Side-chain changes in a nanobody designed against UPF0235 protein DRP83_01880

The target is UPF0235 protein DRP83_01880 from a Planctomycetota bacterium, or possibly one domain of it: MKDIDKLDIRDVPGGAVVAVKVTANSSRDKVLGVLGGALKIATATAPERGRANRAIAEILARSLGVSRRDVAVSAGLTSPHKEFTVSGISAGWLREKLEQV

The starting binder is a 118-residue nanobody: QVQLQESGGGLVQAGGSLRLSCAASGTTFSIDIMGWYRQAPGKEREFVATIADDGRTNYADSVKGRFTISRDNAKNTVYLQMNSLKPEDTAVYYCAVLIRLEIVKHYWGQGTQVTVSS

Computed backbone of the complex, before any changes:
């Protein structure tokens, strides 16, 4: 994935956080790339916050090869500008995996 | 409000061992991840090890084979057994706790100093 070195990823207690920018009501679920330090993700899900957050967590879990239980929103519950935490791994691990997406 | 109490830090000679402990209190929720991070002078805080409530572990490459993380779920306590210590392991060690609720909550401890002399 291009520009992964510009992606805002950091260690937090118990995991790593990635900044995400969400586009709802898209034609499909997809990781679009990096823009403005955030991972852009499109979802076909309606823009209702709970549905989009669950869809984004699922897209991330599948892209990273981790359990869905290990991915959750950690900031921006009601905003298209969100943070998602991947539990039990380092920021370095998360960046390395995202390079392969 | 989650509170973390670290203990077990100190001064040890190279090749020695220390055992760190961190007890978490102030929550009725299950703690999903417990872990350890460290910060050496002039460096950024770095990942050391994590352990999930089901026992899954993850280690930084620099500590694999020397450090062992464990937890006691009944006591909400995480441990770090540090063997074969090197001067490069000198740092403040921070306990870390992650709880998955509607939104992820995470907490740092205050830190405990580990100093390894040659």
């Amino acid at each position: 994935m291009k520009d992964i070195d510009k992606l805002d990823i950091r260690d937090v207690p118990g995991g790593a956080v990635v900044a995400v920018k969400v586009t709802a009501n898209s034609s499909r679920d997809k990781v679009l790339g990096v823009l403005g330090g955030a991972l852009k993700i499109a979802t076909a899900t309606a823009p209702e916050r709970g549905r989009a957050n669950r869809a984004i967590a699922e897209i991330l879990a599948r892209s990273l090869g981790v359990s869905r239980r290990d991915v959750a929103v950690s900031a921006g519950l009601t905003s298209p500008h969100k943070e998602f935490t991947v539990s039990g791994i380092s920021a370095g691990w998360l960046r390395e995996k995202l390079e392969q997406v | 409000q989650v509170q973390l109490q670290e203990s077990g830090g100190g001064l040890v000679q190279a090749g020695g061992s220390l055992r760190l402990s961190c007890a978490a209190s102030g929550t009725t929720f299950s703690i999903d991840i417990m872990g350890w991070y460290r910060q050496a002078p002039g460096k950024e805080r770095e990942f050391v090890a994590t352990i999930a409530d089901d026992g899954r572990t993850n280690y930084a490459d620099s500590v694999k084979g020397r450090f062992t993380i464990s937890r006691d779920n009944a006591k909400n306590t995480v441990y770090l057994q540090m063997n074969s210590l090197k001067p490069e392991d000198t740092a403040v060690y921070y306990c870390a706790v992650l709880i998955r609720l509607e939104i992820v909550k995470h907490y740092w401890g205050q830190g405990t100093q580990v100093t390894v002399s040659s």

The site on the target comprises a strand-and-loop segment from Asp11 to Gly15, helical Arg69 and Asp70, a strand from Ala72 to Ser74, nearby Leu77, and a stretch from Thr85 to Ser90. The binder meets it with all three CDR loops and framework residues Tyr37, Phe47 and Trp108. Numbering is sequential along each chain and follows no antibody scheme.

All structures and effects on binding described here come from computational prediction, not from experiment. Each candidate is made from, and compared with, the best design so far, called the reference. Changes always refer to the binder.

When L98W+V104I+Y107L is introduced into the starting design, predicted binding declines sharply. In the binder's CDR3, Leu98 originally rests against target Gly14 and Ser87, while Val104 lies on target Ala72, Ser74 and Thr85 and pairs its backbone with Val73. Binder Tyr107 only grazes target Pro13. The candidate cannot be placed reliably, so crowding by the larger residues at 98 and 104 remains a conjecture.

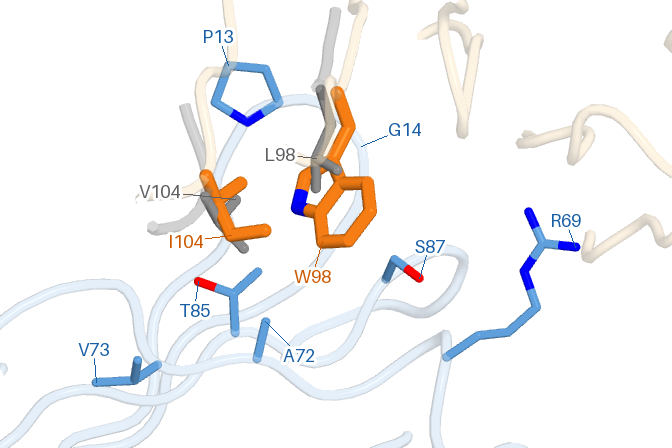
L98W and V104I near target Gly14, Ala72, Thr85 and Ser87, with old side chains in gray, new ones in orange and target residues in blue. Each close-up shows one of several predicted models, with close polar atoms joined by dashes; the text counts only contacts that most of the models share.

In our computational screen, V97P weakens binding greatly. Binder Val97, at the base of CDR3, hardly reaches target Pro13, and the candidate yields no dependable pose. Proline removes a backbone hydrogen-bond donor and restricts the chain, so it may distort the support for the loop.

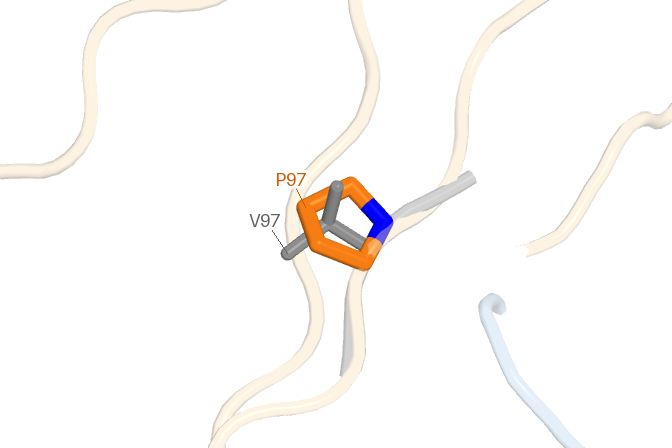
V97P, with no target residue close enough to be drawn.

If H106G is adopted, the reference is predicted to be outperformed, and this candidate replaces it. Binder His106 in CDR3 lies against target Val12 and Pro13, whereas glycine only brushes Pro13. Binder Leu98 also loses target Ser87, and binder Val104 loses target Ser74. Fewer contacts do not explain a gain, although removing a bulky polar group or freeing the backbone might let the loop settle more comfortably.

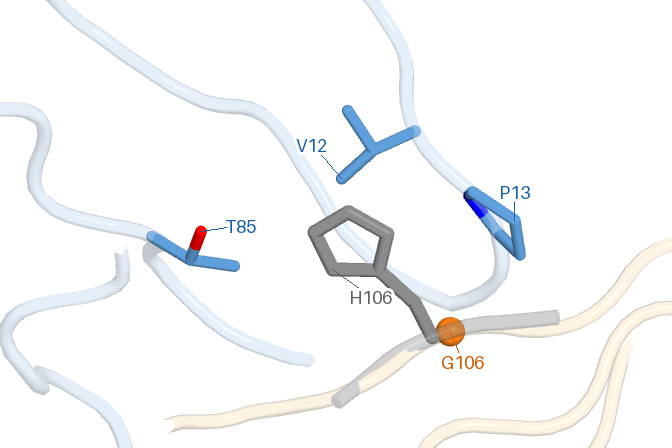
H106G beside target Val12, Pro13 and Thr85.

The I103V+Y107I variant is expected to bind about as well as the reference, which is retained. Valine at CDR3 position 103 covers target Ser74 and Leu77 just as isoleucine does, and position 107 stays at the fringe of target Pro13. The shorter branched side chain apparently suffices for this patch.

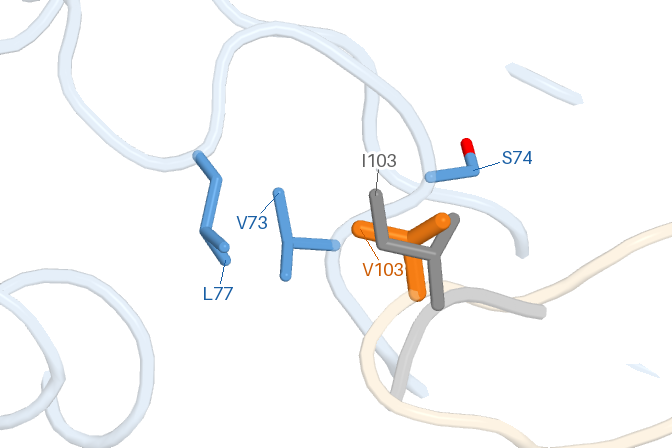
I103V with target Val73, Ser74 and Leu77.

When F29Y+I33V+R100K is introduced, modelled binding improves, and all three changes are carried forward. CDR1 position 29 has no persistent target contact with either ring. Binder Val33 keeps target Gly14 but gives up isoleucine's contacts with Ser87 and Gly88. In CDR3, Lys100 preserves the hydrogen bond to the backbone of target Arg69, without arginine's packing on that residue, and its charge now lies near target Arg69 instead of Arg68. The contacts offer no clear reason for the gain, and no single change can be credited.

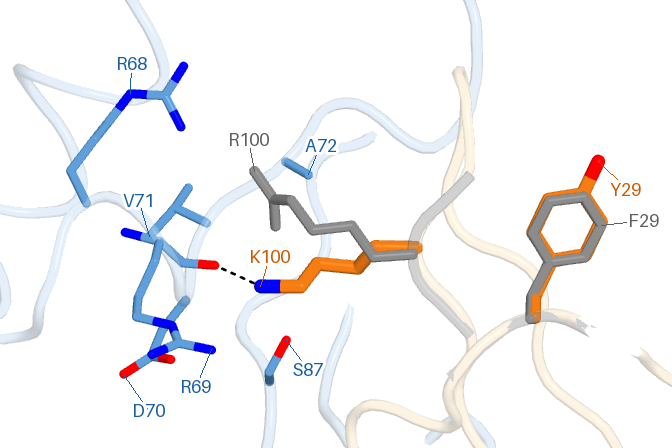
R100K and F29Y, with target Arg68, Arg69, Asp70 and Ala72 among the residues shown.

Our screen predicts that E102V leaves binding essentially unchanged, so it is not kept. Glutamate and valine at this CDR3 position both lean on target Leu77. The contact seems to need only some aliphatic surface, which either can provide.

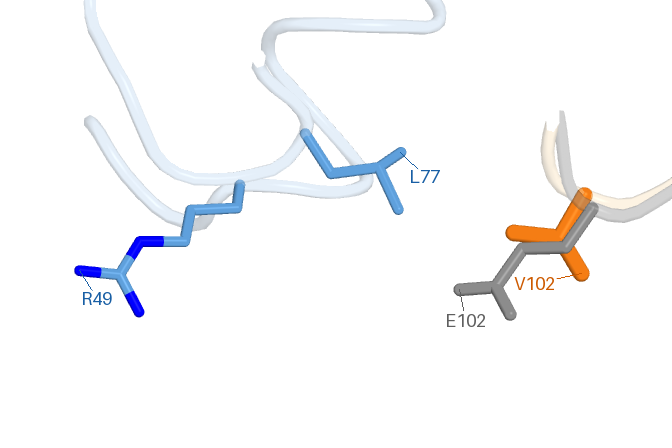
E102V near target Arg49 and Leu77.

If L98N is made, the reference is predicted to remain the better binder. Asparagine trades leucine's packing on target Gly14 for a hydrogen bond to the backbone of target Pro13. Binder Thr50, Asn58 and Ile103 gain packing, but binder Tyr37 loses its hydrogen bond to target Gly14 and binder Asp53 its salt bridge to target Arg69. Glycine leaves a flat patch of backbone exposed, and leucine's nonpolar shape probably covers it better than an amide does.

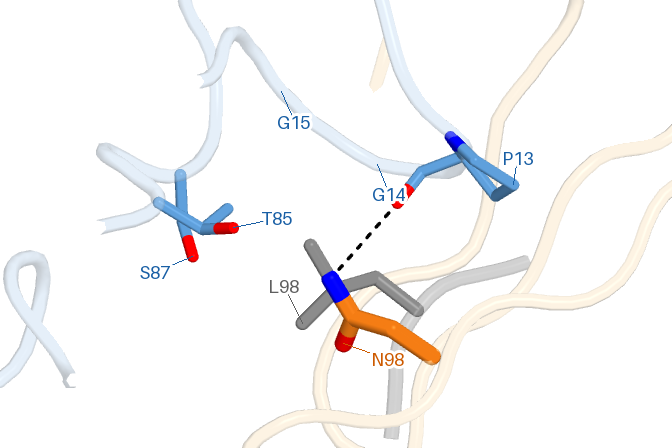
L98N among target Pro13, Gly14, Gly15, Thr85 and Ser87.

The S30R+I103L+G106Q variant is expected to bind far less tightly than the reference. Binder position 30 in CDR1 remains off the target. Leu103 keeps target Leu77 but loses Ser74, and its binder neighbour Val104 loses target Thr85. Binder Gln106 packs on target Val12 and Pro13 and hydrogen-bonds to the Pro13 backbone. Refilling position 106 may undo the benefit of glycine, though the looser fit along the target strand could also be responsible.

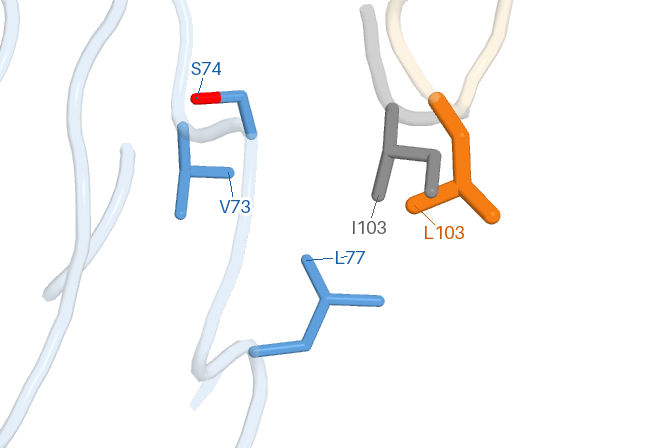
I103L with target Val73, Ser74 and Leu77.

With V33S+L98F+G106R in the reference, predicted binding falls steeply, and the nanobody adopts a different pose. Binder Ser33 replaces valine's packing on target Gly14 with a hydrogen bond to its backbone and a contact with Pro13, while binder Phe98 still lies on Gly14. Binder Arg106 forms a salt bridge with target Asp70, far from the Pro13 that glycine skims. These new polar bonds belong to a rearranged complex and evidently do not compensate for the original fit.

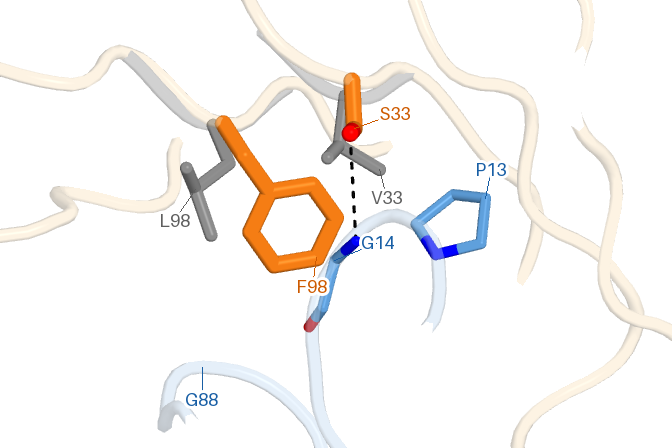
L98F and V33S near target Pro13, Gly14 and Gly88, with the old binder laid onto the new pose.

In our screen, V33T+N58R+V104H is predicted to weaken binding severely. Binder Thr33 stays on target Gly14. In CDR2, Arg58 abandons asparagine's hydrogen bond to the backbone of target Gly88, instead reaching Asp70, the Ser87 backbone and Ile89. Binder His104 touches target Ala72 in place of Ser74 and Thr85. Binder Asp32 gains a hydrogen bond to target Ser87, but binder Tyr37 loses those to target Val12 and Gly14, and Leu98 also leaves Gly14. The larger residues may lever the binder off this loop.

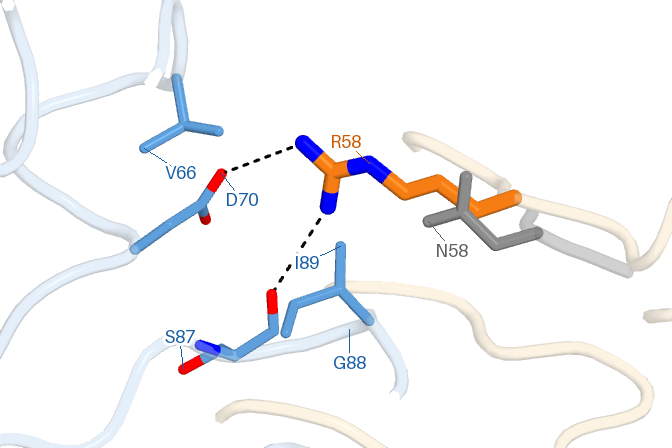
N58R with target Asp70, Ser87, Gly88 and Ile89.

If V33A+D53Y is adopted, the reference is expected to be much the stronger binder. Binder Ala33 still touches target Gly14, but Tyr53 in CDR2 finds no lasting partner where aspartate pairs with target Arg69. Binder Asp54 and Lys100 also lose their bonds to Arg69, and added packing by binder Thr50 and Ile103 does not make up for this. Release of that arginine is a plausible cause, although the smaller residue at 33 may contribute.

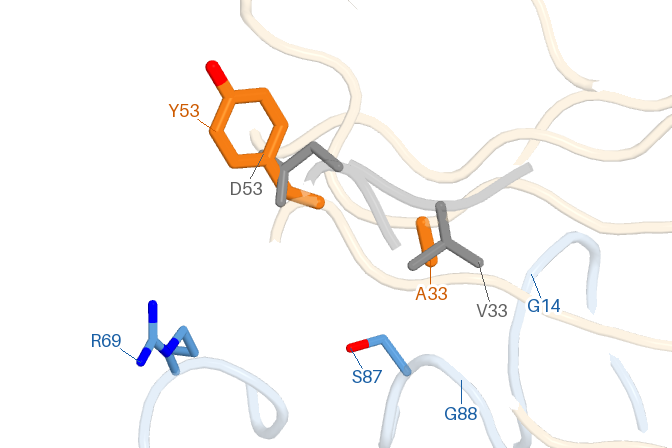
V33A and D53Y with target Gly14, Arg69, Ser87 and Gly88.

The D53S+L98Y variant should, by prediction, bind much less tightly than the reference. Binder Ser53 forfeits the salt bridge to target Arg69. Binder Tyr98 spreads from target Gly14 onto Thr85 and Ser87, while binder Val104 loses Thr85 and Lys100 shifts toward target Arg68 and Ala72. The ring may take up room that the rest of CDR3 needs, but this pair alone cannot separate that effect from the lost charge.

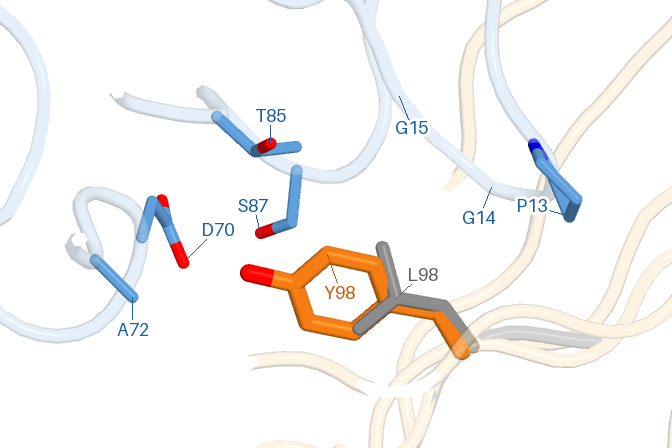
L98Y near target Gly14, Thr85 and Ser87.

When N58S+A96D+L98N is introduced, computed binding declines drastically, and no trustworthy pose emerges. The changes affect binder Asn58, which bonds to the backbone of target Gly88, and binder Ala96 and Leu98, which cover target Pro13 and Gly14. L98N is already unfavorable alone, and a carboxylate pressed against the nonpolar proline ring would plausibly add to the cost.

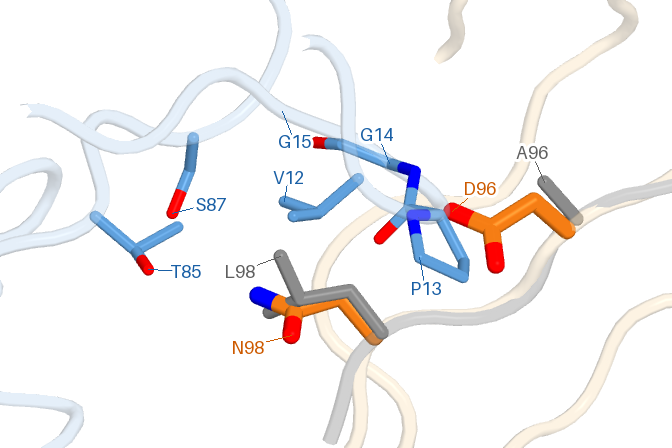
L98N and A96D near target Val12, Pro13 and Gly14, with the variant laid onto the earlier design's pose.

Our screen predicts a large loss of binding for N58K+L98S+Y107F. Like arginine before it, binder Lys58 bonds to target Asp70 and the Ser87 backbone, and it merely packs on Gly88. Binder Thr50 loses its own hydrogen bond to Gly88, and Val104 loses target Thr85. Binder Ser98 no longer covers target Gly14, and Phe107 remains peripheral. The extra salt bridge seems a poor exchange for a close fit to both glycines.

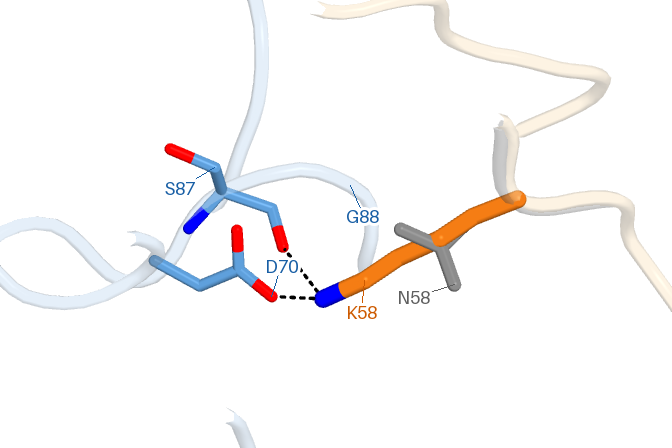
N58K with target Asp70, Ser87 and Gly88, the old binder being laid onto the new pose.

If V33S+R56N+N58H is made, the reference is predicted to bind far better. In the reference, these binder positions supply packing on target Gly14, a salt bridge to Asp70 and a hydrogen bond to Gly88, respectively. The candidate has no well-defined pose, so any of the three interactions could be the critical one.

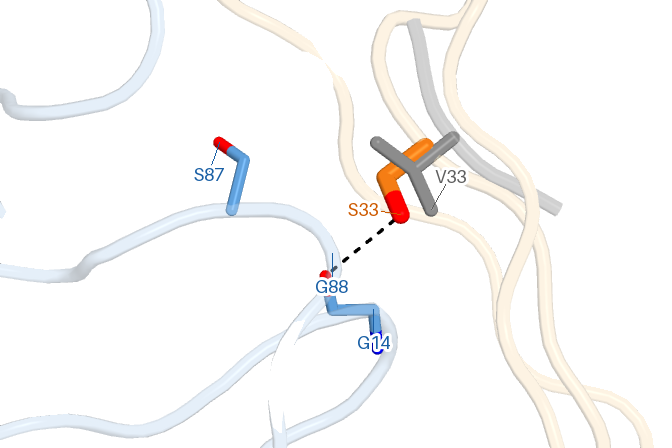
V33S near target Gly14, Ser87 and Gly88.

The V97M+K100Q variant is expected to match the reference, and it is not carried forward. Binder Met97 is as marginal to target Pro13 as valine. Binder Gln100 keeps the hydrogen bond to the backbone of target Arg69, removes the neighbouring like charge and touches target Ala72, while binder Ile103 loses target Leu77. Position 100 thus appears to work as a hydrogen-bond donor that need not be charged.

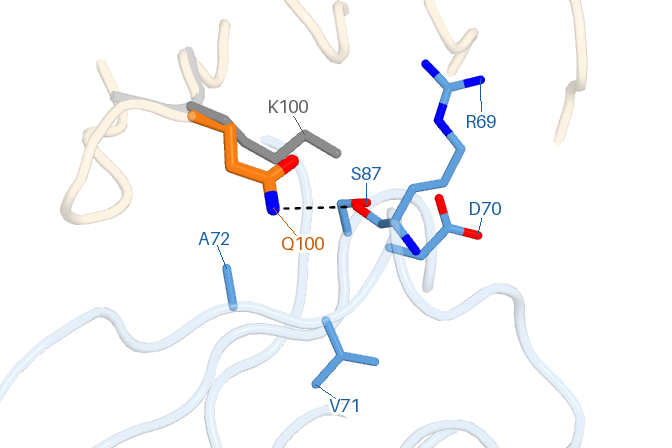
K100Q with target Arg69, Asp70 and Ala72.

When V33Q+A96Y+I103Y is introduced, predicted binding deteriorates greatly. Larger residues replace the compact binder side chains on target Gly14, Pro13 and the Ser74–Leu77 patch, respectively. Overfilling is a reasonable inference, but without a credible pose it cannot be localized.

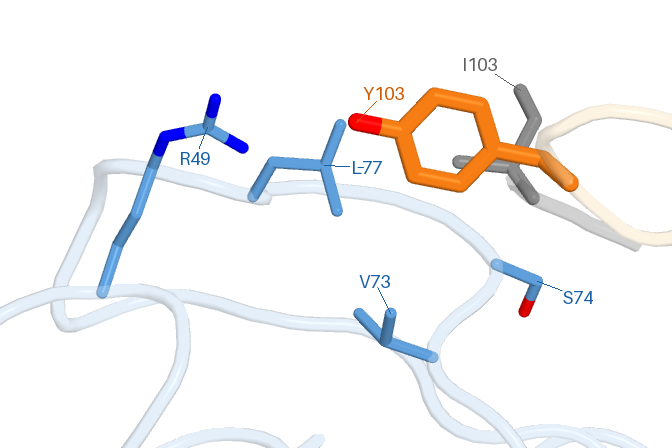
I103Y near target Val73, Ser74 and Leu77, with the variant laid onto the earlier design's pose.

In our computational screen, D53S alone has little effect on binding, and the reference stays. Serine drops the salt bridge to target Arg69, but binder Asp54 keeps its own, and the charge of binder Lys100 is no longer close to that arginine. One acidic partner may therefore suffice. This result points to L98Y as the main liability in D53S+L98Y.

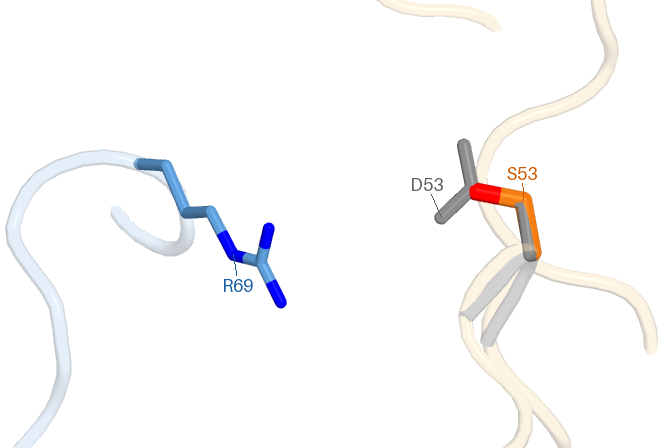
D53S beside target Arg69.

If S30R+A52Y is adopted, the reference is predicted to be surpassed, and both changes are kept. Binder Arg30, like serine, makes no sustained target contact. In CDR2, Ala52 is also out of reach, but tyrosine lies on target Ser87 and Gly88 and hydrogen-bonds to the Ser87 backbone. Binder Val33 gains contact with the same two residues. A ring with a polar tip suits exposed backbone, making Tyr52 the likelier contributor, although it is not tested alone.

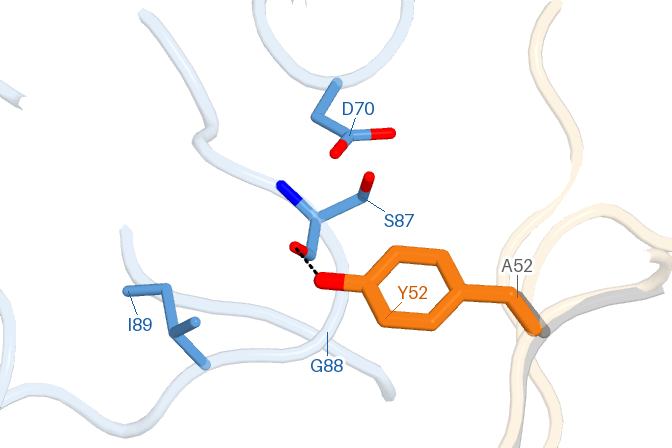
A52Y with target Asp70, Ser87, Gly88 and Ile89.

The best design overall carries F29Y+S30R+I33V+A52Y+R100K+H106G. It has a confidently modelled interface and is predicted to bind far better than the starting nanobody.

Its sequence is: QVQLQESGGGLVQAGGSLRLSCAASGTTYRIDVMGWYRQAPGKEREFVATIYDDGRTNYADSVKGRFTISRDNAKNTVYLQMNSLKPEDTAVYYCAVLIKLEIVKGYWGQGTQVTVSS

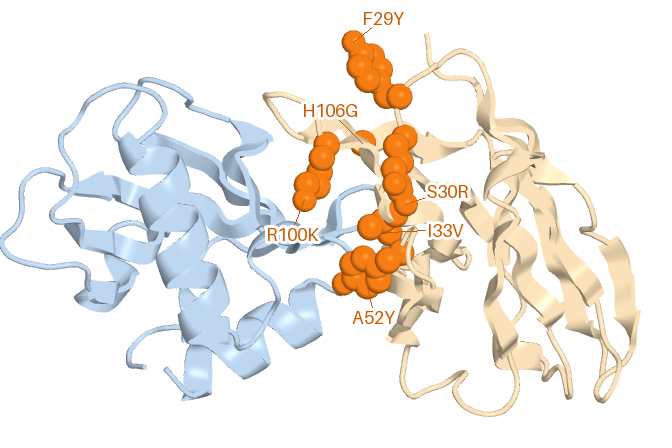
The final complex, with the target in pale blue, the binder in pale orange and side chains that differ from the start as orange spheres.

The predictions favor a binder that fits closely against the target's two glycine-containing loops. Around target Val12 to Gly15, this means backbone hydrogen bonds from binder Tyr37 and nonpolar cover from Val33, Ala96, Leu98 and Trp108, with glycine preferred to histidine at 106. Around target Ser87 to Ser90, it means hydrogen bonds from binder Thr50, Tyr52 and Asn58, with Phe47 packed alongside. Compact branched residues at binder positions 103 and 104 suit the target's Ala72–Ser74 strand. Target Arg69 and Asp70 are served by an acid at binder position 54, arginine at 56 and a hydrogen-bond donor at 100, whereas positions 53, 102 and 107 tolerate some variation.

The predictions disfavor proline at binder position 97 and every tested replacement of Leu98, whether polar or aromatic. Long basic residues at 58, large or charged residues at 96, and restored bulk at 106 also look risky, though they appear only in combinations. A new salt bridge or hydrogen bond is not expected to help if it costs the close fit to the target's loops.